Scientist: How does a binder grip a surface where greasy side chains lie among lysines, covering the one kind without stranding the charges of the other? That is the problem on this face of RAD23, the UV excision repair protein of Saccharomyces cerevisiae.

The target sequence is: MVSLTFKNFKKEKVPLDLEPSNTILETKTKLAQSISCEESQIKLIYSGKVLQDSKTVSECGLKDGDQVVFMVSQKKSTKTKVTERDPNSSSVDKLAAALEHHHHHH

The starting nanobody is: QVQLQESGGGLVQAGGSLRLSCAASGTSYIIAMMGWYRQAPGKEREFVATIIIDGDAEYADSVKGRFTISRDNAKNTVYLQMNSLKPEDTAVYYCAVDANNRSRPGRVDDYWGQGTQVTVSS

Predicted starting complex, target first:
């Protein structure tokens, strides 16, 4: 069991108990439940790096008693999502596919 | 110890602009998150904006679209560009930093600036 404290810029602290084999995605899921958001909104920062979802607690080097910084992004609805319901031409499909795989419009 | 030096506050007319800067020193630390709070007279200190090491940022709803936060990682400096200022933006603006020790990244220490006054006249 690895006991971690998650801290945001507002100085709110959330303690979680994890296993070394838990993924960062599972960790975000537990944190999201605790703070009433979606795991996709959460970024975790440890040792100057944003942690990757597919890594485990152990692989990130997280140790019992460590603090992890988190940020909750505001969910933004993209207007481009409407292109997924194209009725007419295949050219719309090509555009929609490209847009749906890349959301760097901020 | 991380030391924070703020600058850029002042008096400005409504609709005007100001740019705040905050330089962090303390090379033995990794600056994970930098940002700004503000406190108006008689109110609680409130979140304004924050930016993490990869450049992703978050804003309070009241300033979104008018304020832009940025950072220069080489200088450990955070900036707040404040445009379209309103009288309700009048407050003391505090730089704040969450920093990790390079040798023991499991500790996160909080550092606060002394604050810089921003006054927006109508």
């Amino acid at each position: 069991m690895v006991s971690l404290t998650f801290k945001n810029f507002k100085k709110e602290k959330v303690p979680l108990d994890l296993e070394p084999s838990n993924t960062i995605l599972e960790t975000k899921t537990k944190l999201a439940q605790s703070i009433s958001c979606e795991e996709s909104q959460i970024k975790l920062i440890y040792s100057g790096k944003v942690l990757q979802d597919s890594k485990t607690v152990s692989e990130c080097g997280l140790k019992d008693g460590d603090q992890v910084v988190f940020m909750v992004s505001q969910k933004k609805s993209t207007k481009t999502k409407v292109t997924e319901r194209d009725p007419n031409s295949s050219s719309v499909d090509k555009l929609a596919a490209a847009l749906e795989h890349h959301h760097h419009h901020h | 110890q991380v030391q924070l030096q703020e600058s850029g506050g002042g008096l400005v007319q409504a609709g005007g602009s100001l740019r705040l800067s905050c330089a962090a020193s303390g090379t033995s630390y990794i600056i994970a998150m930098m940002g700004w709070y503000r406190q108006a007279p008689g109110k609680e200190r409130e979140f304004v904006a924050t930016i993490i090491i990869d450049g992703d940022a978050e804003y309070a709803d009241s300033v979104k679209g008018r304020f832009t936060i940025s950072r220069d990682n080489a200088k450990n400096t955070v900036y707040l560009q404040m445009n379209s200022l309103k009288p309700e933006d009048t407050a003391v603006y505090y730089c704040a930093v969450d920093a990790n020790n390079r040798s023991r990244p499991g500790r996160v220490d909080d550092y606060w600036g002394q604050g810089t006054q921003v006054t927006v006249s109508s």

Colleague: Every structure and binding outcome here is computed, not measured. Numbering runs sequentially along each chain, with no antibody scheme. In the starting model, the nanobody surrounds the target's F9, covers I45, V69 and M71, and pairs aspartates with K7, K11 and K43. That design is the current lead.

Scientist: Is the CDR3 mutant with N101S and R107N a tighter or a looser binder?

Colleague: Much looser, by prediction. Binder S101 now grazes the target's Y46 and Q67, while position 107 loses its faint touch on Q67. Binder D110 also stops packing against target K11. These small changes hardly explain so large a drop.

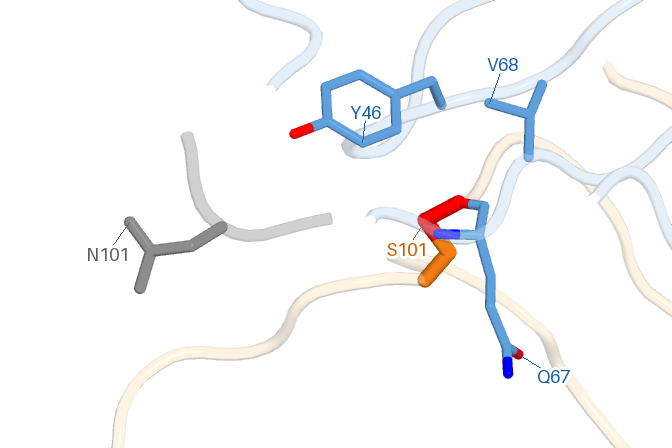
N101S near target Y46, Q67 and V68, with the old side chain gray, the new one orange and target residues blue. Only one of the repeated predictions is pictured each time, with dashes for its possible hydrogen bonds; the discussion ignores those that don't recur across predictions.

Scientist: Would I52R with D54Q, in CDR2, make binding worse or better?

Colleague: Far worse, in a prediction that yields no reliable pose. Binder I52 lies against the target's K43, I45 and M71, and D54 forms a salt bridge with K43. Adding a positive charge beside that lysine while removing a negative one is plausibly unfavorable.

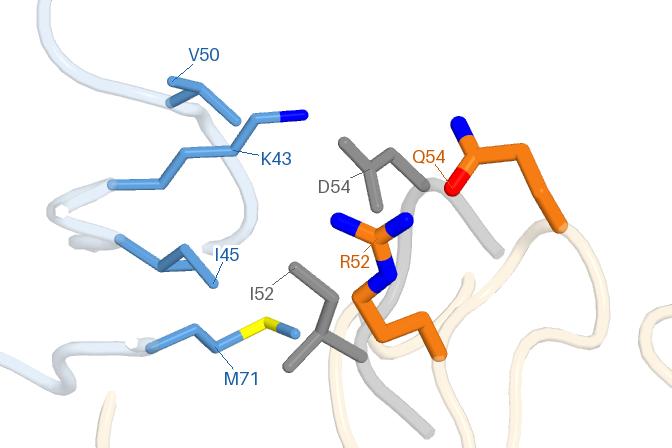
I52R and D54Q with target K43, I45, V50 and M71.

Scientist: Would R107N alone be worth keeping?

Colleague: No, predicted binding declines sharply. The asparagine only brushes target K7. Binder G106 and V108 lose their backbone hydrogen bonds to target Q67, and D98 loses its salt bridge to target K11. Although the arginine scarcely meets the target, it may help position CDR3 in this design.

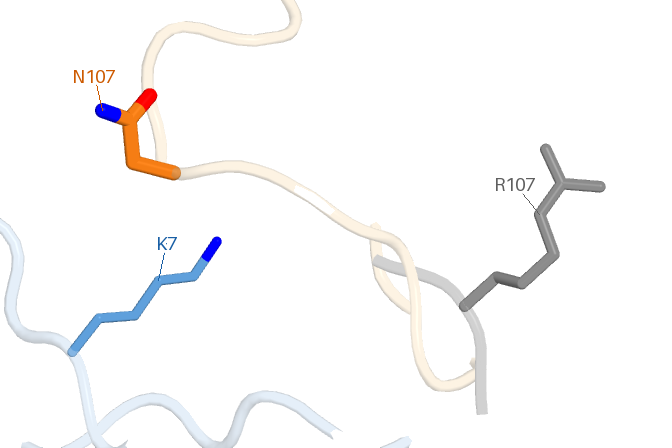
R107N near target K7, with the old binder overlaid on the new pose.

Scientist: What does D56Y, in CDR2, do to binding?

Colleague: It is predicted to impair it. The tyrosine rests against the target's K43, M71 and S73, but cannot replace the aspartate's salt bridge to K43. Binder F47 also loses contact with target K10. The charge pair seems worth more than the added surface.

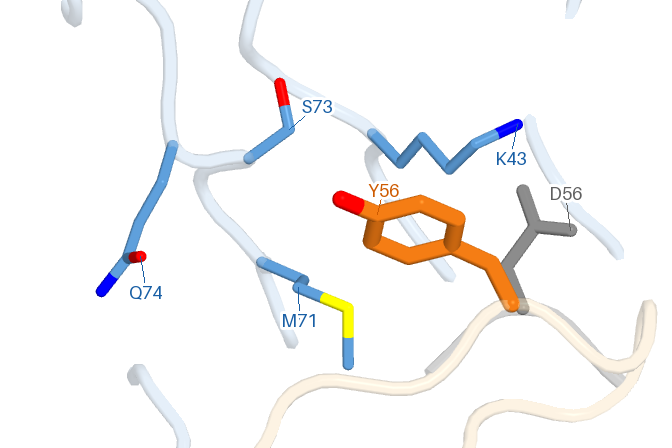
D56Y with target K43, M71, S73 and Q74.

Scientist: Is binding preserved, improved or reduced after R107Y?

Colleague: Greatly reduced, the model says. The tyrosine finds no lasting partner, and binder V108 loses both its hydrogen bond and its packing with target Q67. Again the damage appears next door, suggesting an effect on loop shape.

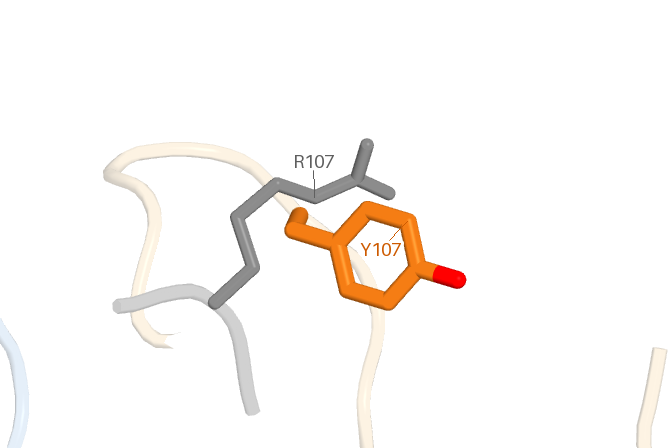
R107Y, with the old binder overlaid on the new pose and no target residue near enough to draw.

Scientist: Does T50N with I52F, in CDR2, reduce affinity?

Colleague: Yes, predicted affinity falls steeply, and the complex cannot be modelled with confidence. Binder T50 sits against target F9, and I52 against the patch around target I45. A more polar amide may suit the first poorly, or a bulky ring may crowd the second.

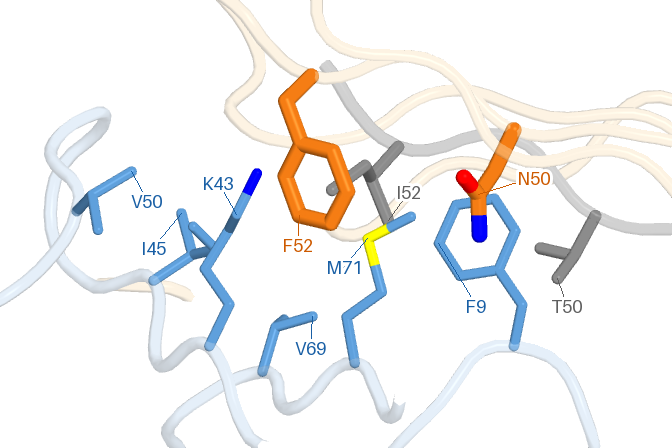
T50N and I52F with target F9, K43, I45, V69 and M71.

Scientist: Does G35P in CDR1, with G106I in CDR3, give a tighter or a looser binder?

Colleague: A far looser one, as modelled. The proline presses on target F9, which the glycine only skims, but the pose moves and binder Y37 lets go of F9. Position 106 loses its backbone hydrogen bond to target Q67. Either mutation could strain a backbone that glycine leaves flexible.

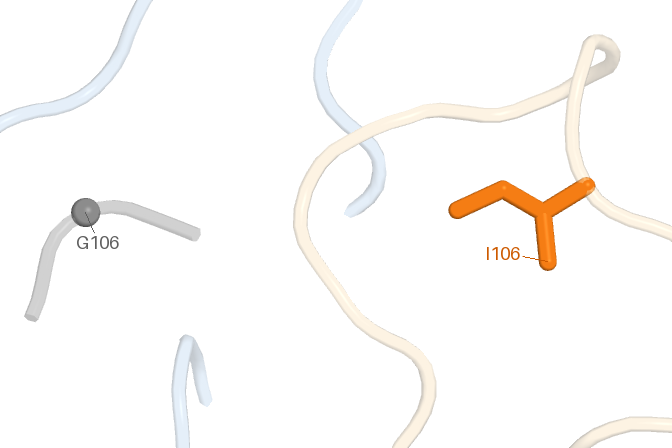
G106I, with the old binder overlaid on the new pose and no target residue near enough to draw.

Scientist: Would G35R on its own make things worse or better?

Colleague: Much worse, computationally, with no trustworthy pose. Binder G35 lies at the edge of target F9, where having no side chain probably leaves room for the ring. Arginine would put bulk and charge into that space.

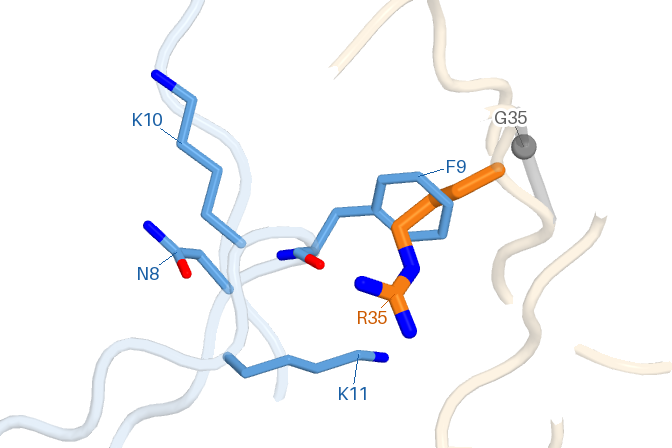
G35R laid onto the earlier pose, with target N8, F9, K10 and K11.

Scientist: Would D56L with G106I be worth adopting?

Colleague: No, expected binding drops heavily, and the binder's placement is uncertain. Leucine cannot keep binder D56's salt bridge to target K43, and a branched residue at 106 may disturb the backbone bond to target Q67. Their shares of the loss cannot be separated.

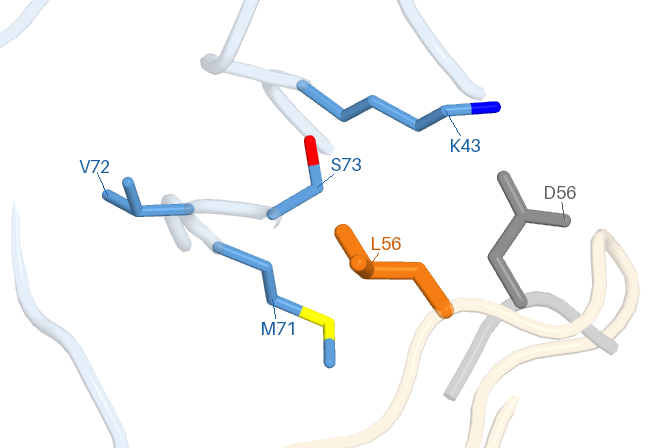
D56L with target K43, M71, V72 and S73.

Scientist: What is the effect of P105L, in CDR3?

Colleague: It severely impairs predicted binding and leaves no dependable pose. Binder P105 nestles against the target's Y46 and S47. Leucine is also nonpolar, so the loss may reflect its larger size or the missing proline ring, which restrains the loop.

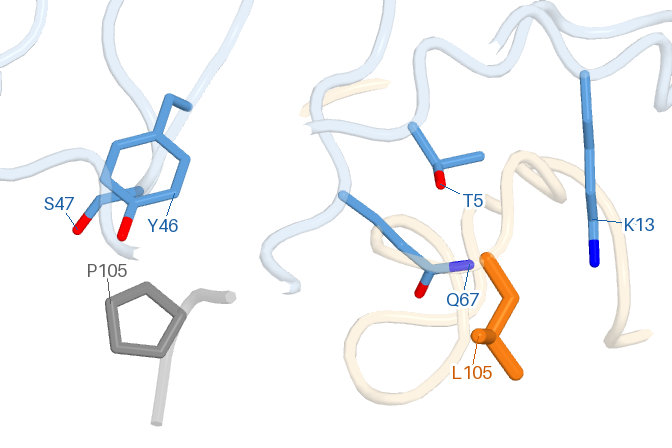
P105L laid onto the earlier pose, with target Y46, S47 and Q67.

Scientist: With M33L in CDR1 and T50R in CDR2, is binding preserved, improved or reduced?

Colleague: Strongly reduced, by prediction. Binder M33 reaches the target's F9, V69 and M71, whereas leucine keeps only V69. R50 still meets F9, but the pose shifts and binder Y37 and A96 lose that ring. Together, the mutations seem to distort the pocket around it.

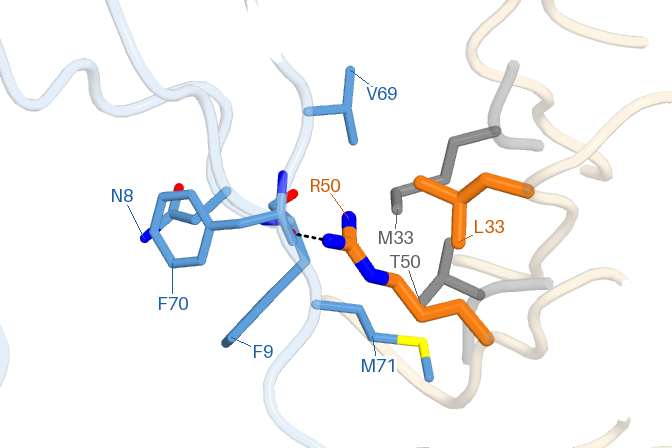
M33L and T50R with target F9, V69 and M71.

Scientist: Does D110E, in CDR3, lower affinity?

Colleague: Yes, computed affinity is lower. The aspartate bridges target K7 and K11, while the glutamate keeps only K11. The binder shifts, losing the D98 salt bridge and the G106 and V108 hydrogen bonds to target Q67. One extra methylene apparently upsets the fit despite the unchanged charge.

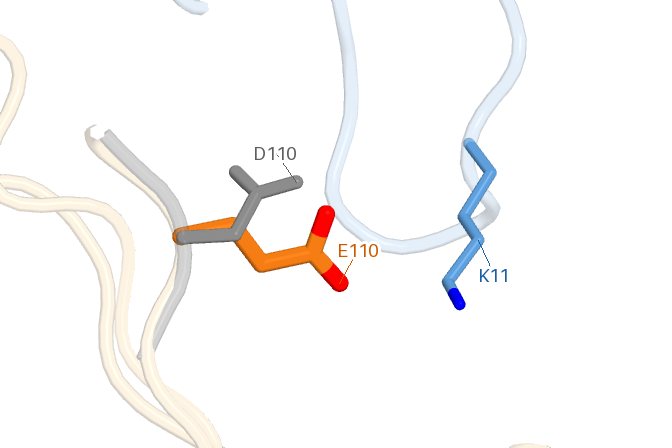
D110E with target K11, the old binder overlaid on the new pose.

Scientist: Is the CDR3 mutant with D98M and R107N tighter or looser?

Colleague: Much tighter, by prediction, and it becomes the current lead. Binder position 98 trades its salt bridge to target K11 for packing against K7, N8, F9 and V69. N107 now settles against target Q67. Binder V108 gains a backbone hydrogen bond to target K7, though D110 loses its salt bridge there.

Since R107N alone fares badly, methionine appears to make the difference, probably by offering F9 and V69 a nonpolar neighbor. There is no D98M single mutant to show whether N107 helps, and both mutations carry forward.

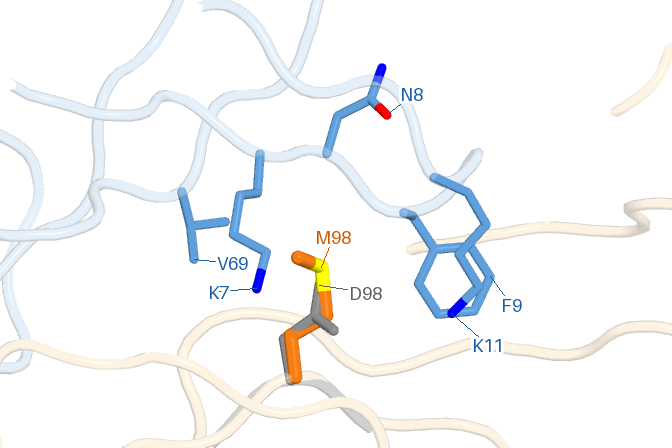
D98M with target K7, N8, F9, K11 and V69.

Scientist: Would D110Q make this lead worse or better?

Colleague: Worse, according to the model. The glutamine gives up the salt bridge to target K11 and instead packs against F9 and hydrogen-bonds to its backbone. Binder Y37 loses its own bond to that backbone, and F47 loses target F9 and K10. The new contacts seem a poor exchange.

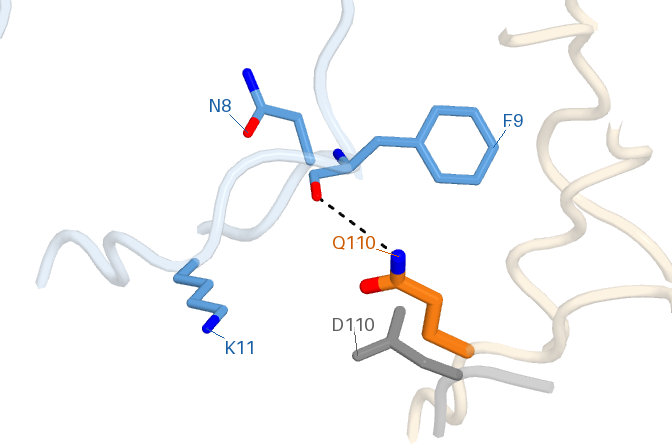
D110Q with target N8, F9 and K11.

Scientist: Would G35D be worth keeping?

Colleague: No, predicted binding deteriorates badly, and no convincing pose emerges. The mutation would put a carboxylate beside the target's F9 ring. With both charges faring poorly at binder position 35, lack of room is a likely explanation.

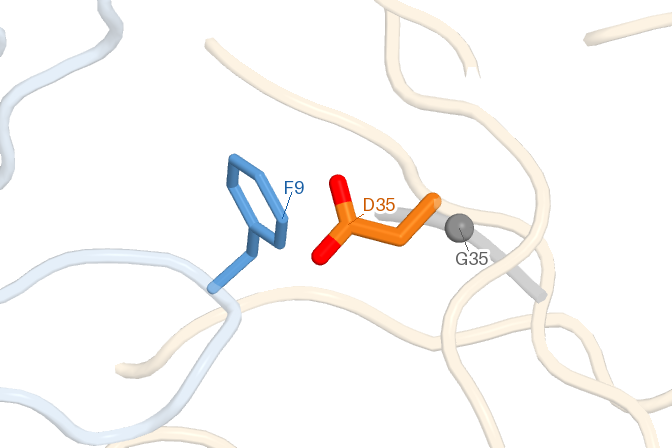
G35D with target F9.

Scientist: What does M33A do to binding?

Colleague: It enhances predicted binding, so it joins the current lead. Alanine only grazes target F9 and V69 and gives up M71, and binder K64 loses a hydrogen bond to target Q74. The contacts do not explain the gain. Perhaps a smaller residue eases crowding now that binder M98 also reaches F9 and V69.

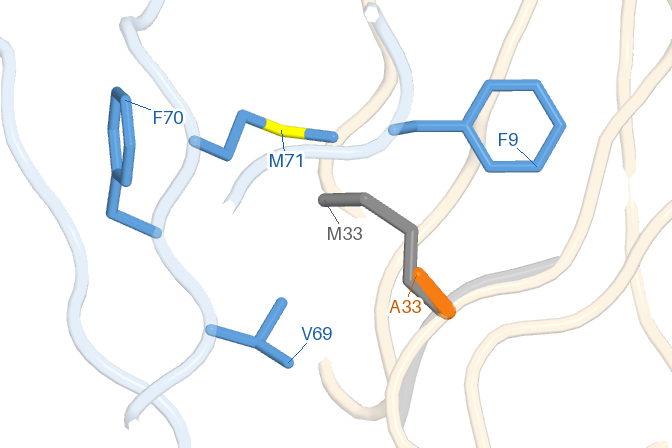
M33A with target F9, V69, F70 and M71.

Scientist: Is binding preserved, improved or reduced by A96S with G106D, in CDR3?

Colleague: Roughly preserved, as computed, so the current lead stands. Serine keeps alanine's contact with target F9. Binder D106 retains the backbone bond to target Q67 and adds packing against D66, although their like charges may offset that. So glycine is not indispensable at 106 in this combination.

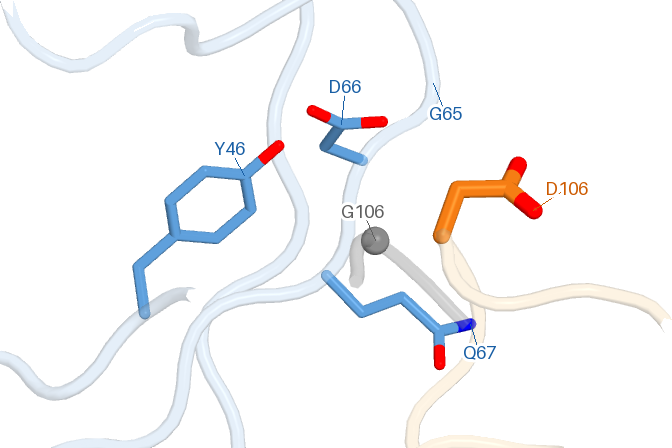
G106D with target Y46, G65, D66 and Q67.

Scientist: Does M98L reduce affinity?

Colleague: No, predicted affinity is about the same, and methionine stays. Leucine still covers the target's N8, F9 and V69. It misses K7, which binder V108 now packs against. Nonpolar bulk seems to matter more here than methionine's exact shape.

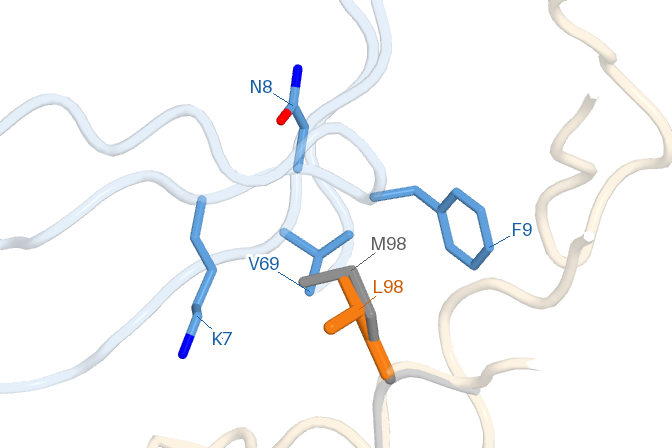
M98L with target K7, N8, F9 and V69.

Scientist: Which design comes out best overall?

Colleague: The one carrying M33A, D98M and R107N, predicted to bind far better than the start, with a confidently modelled interface.

Its sequence is: QVQLQESGGGLVQAGGSLRLSCAASGTSYIIAAMGWYRQAPGKEREFVATIIIDGDAEYADSVKGRFTISRDNAKNTVYLQMNSLKPEDTAVYYCAVMANNRSRPGNVDDYWGQGTQVTVSS

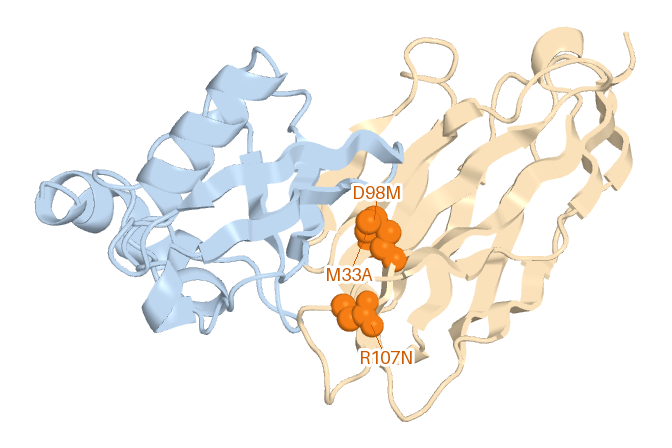
The final complex, with the target pale blue, the binder pale orange and side chains that differ from the start as orange spheres.

Scientist: So what does this target want from a binder?

Colleague: The predictions favor a close-fitting, largely nonpolar pocket for target F9, lined by binder Y37, F47, T50 and A96, with methionine or leucine at 98 also covering target V69. Alongside M98 they prefer alanine at 33, and throughout they favor glycine at 35. Binder I52 and I53 cover the patch around target I45.

Around that core, they favor acidic side chains near the target's lysines: binder D54 and D56 at K43, E58 at K10, and aspartate at 110 over glutamate or glutamine. CDR3 does best with proline at 105 and the backbones of 106 and 108 bonded to target Q67.

They disfavor bulk or charge at binder position 35, loss of the salt bridges to target K43, and replacing R107 while D98 remains. The paired mutations also caution against enlarging binder positions 50 and 52.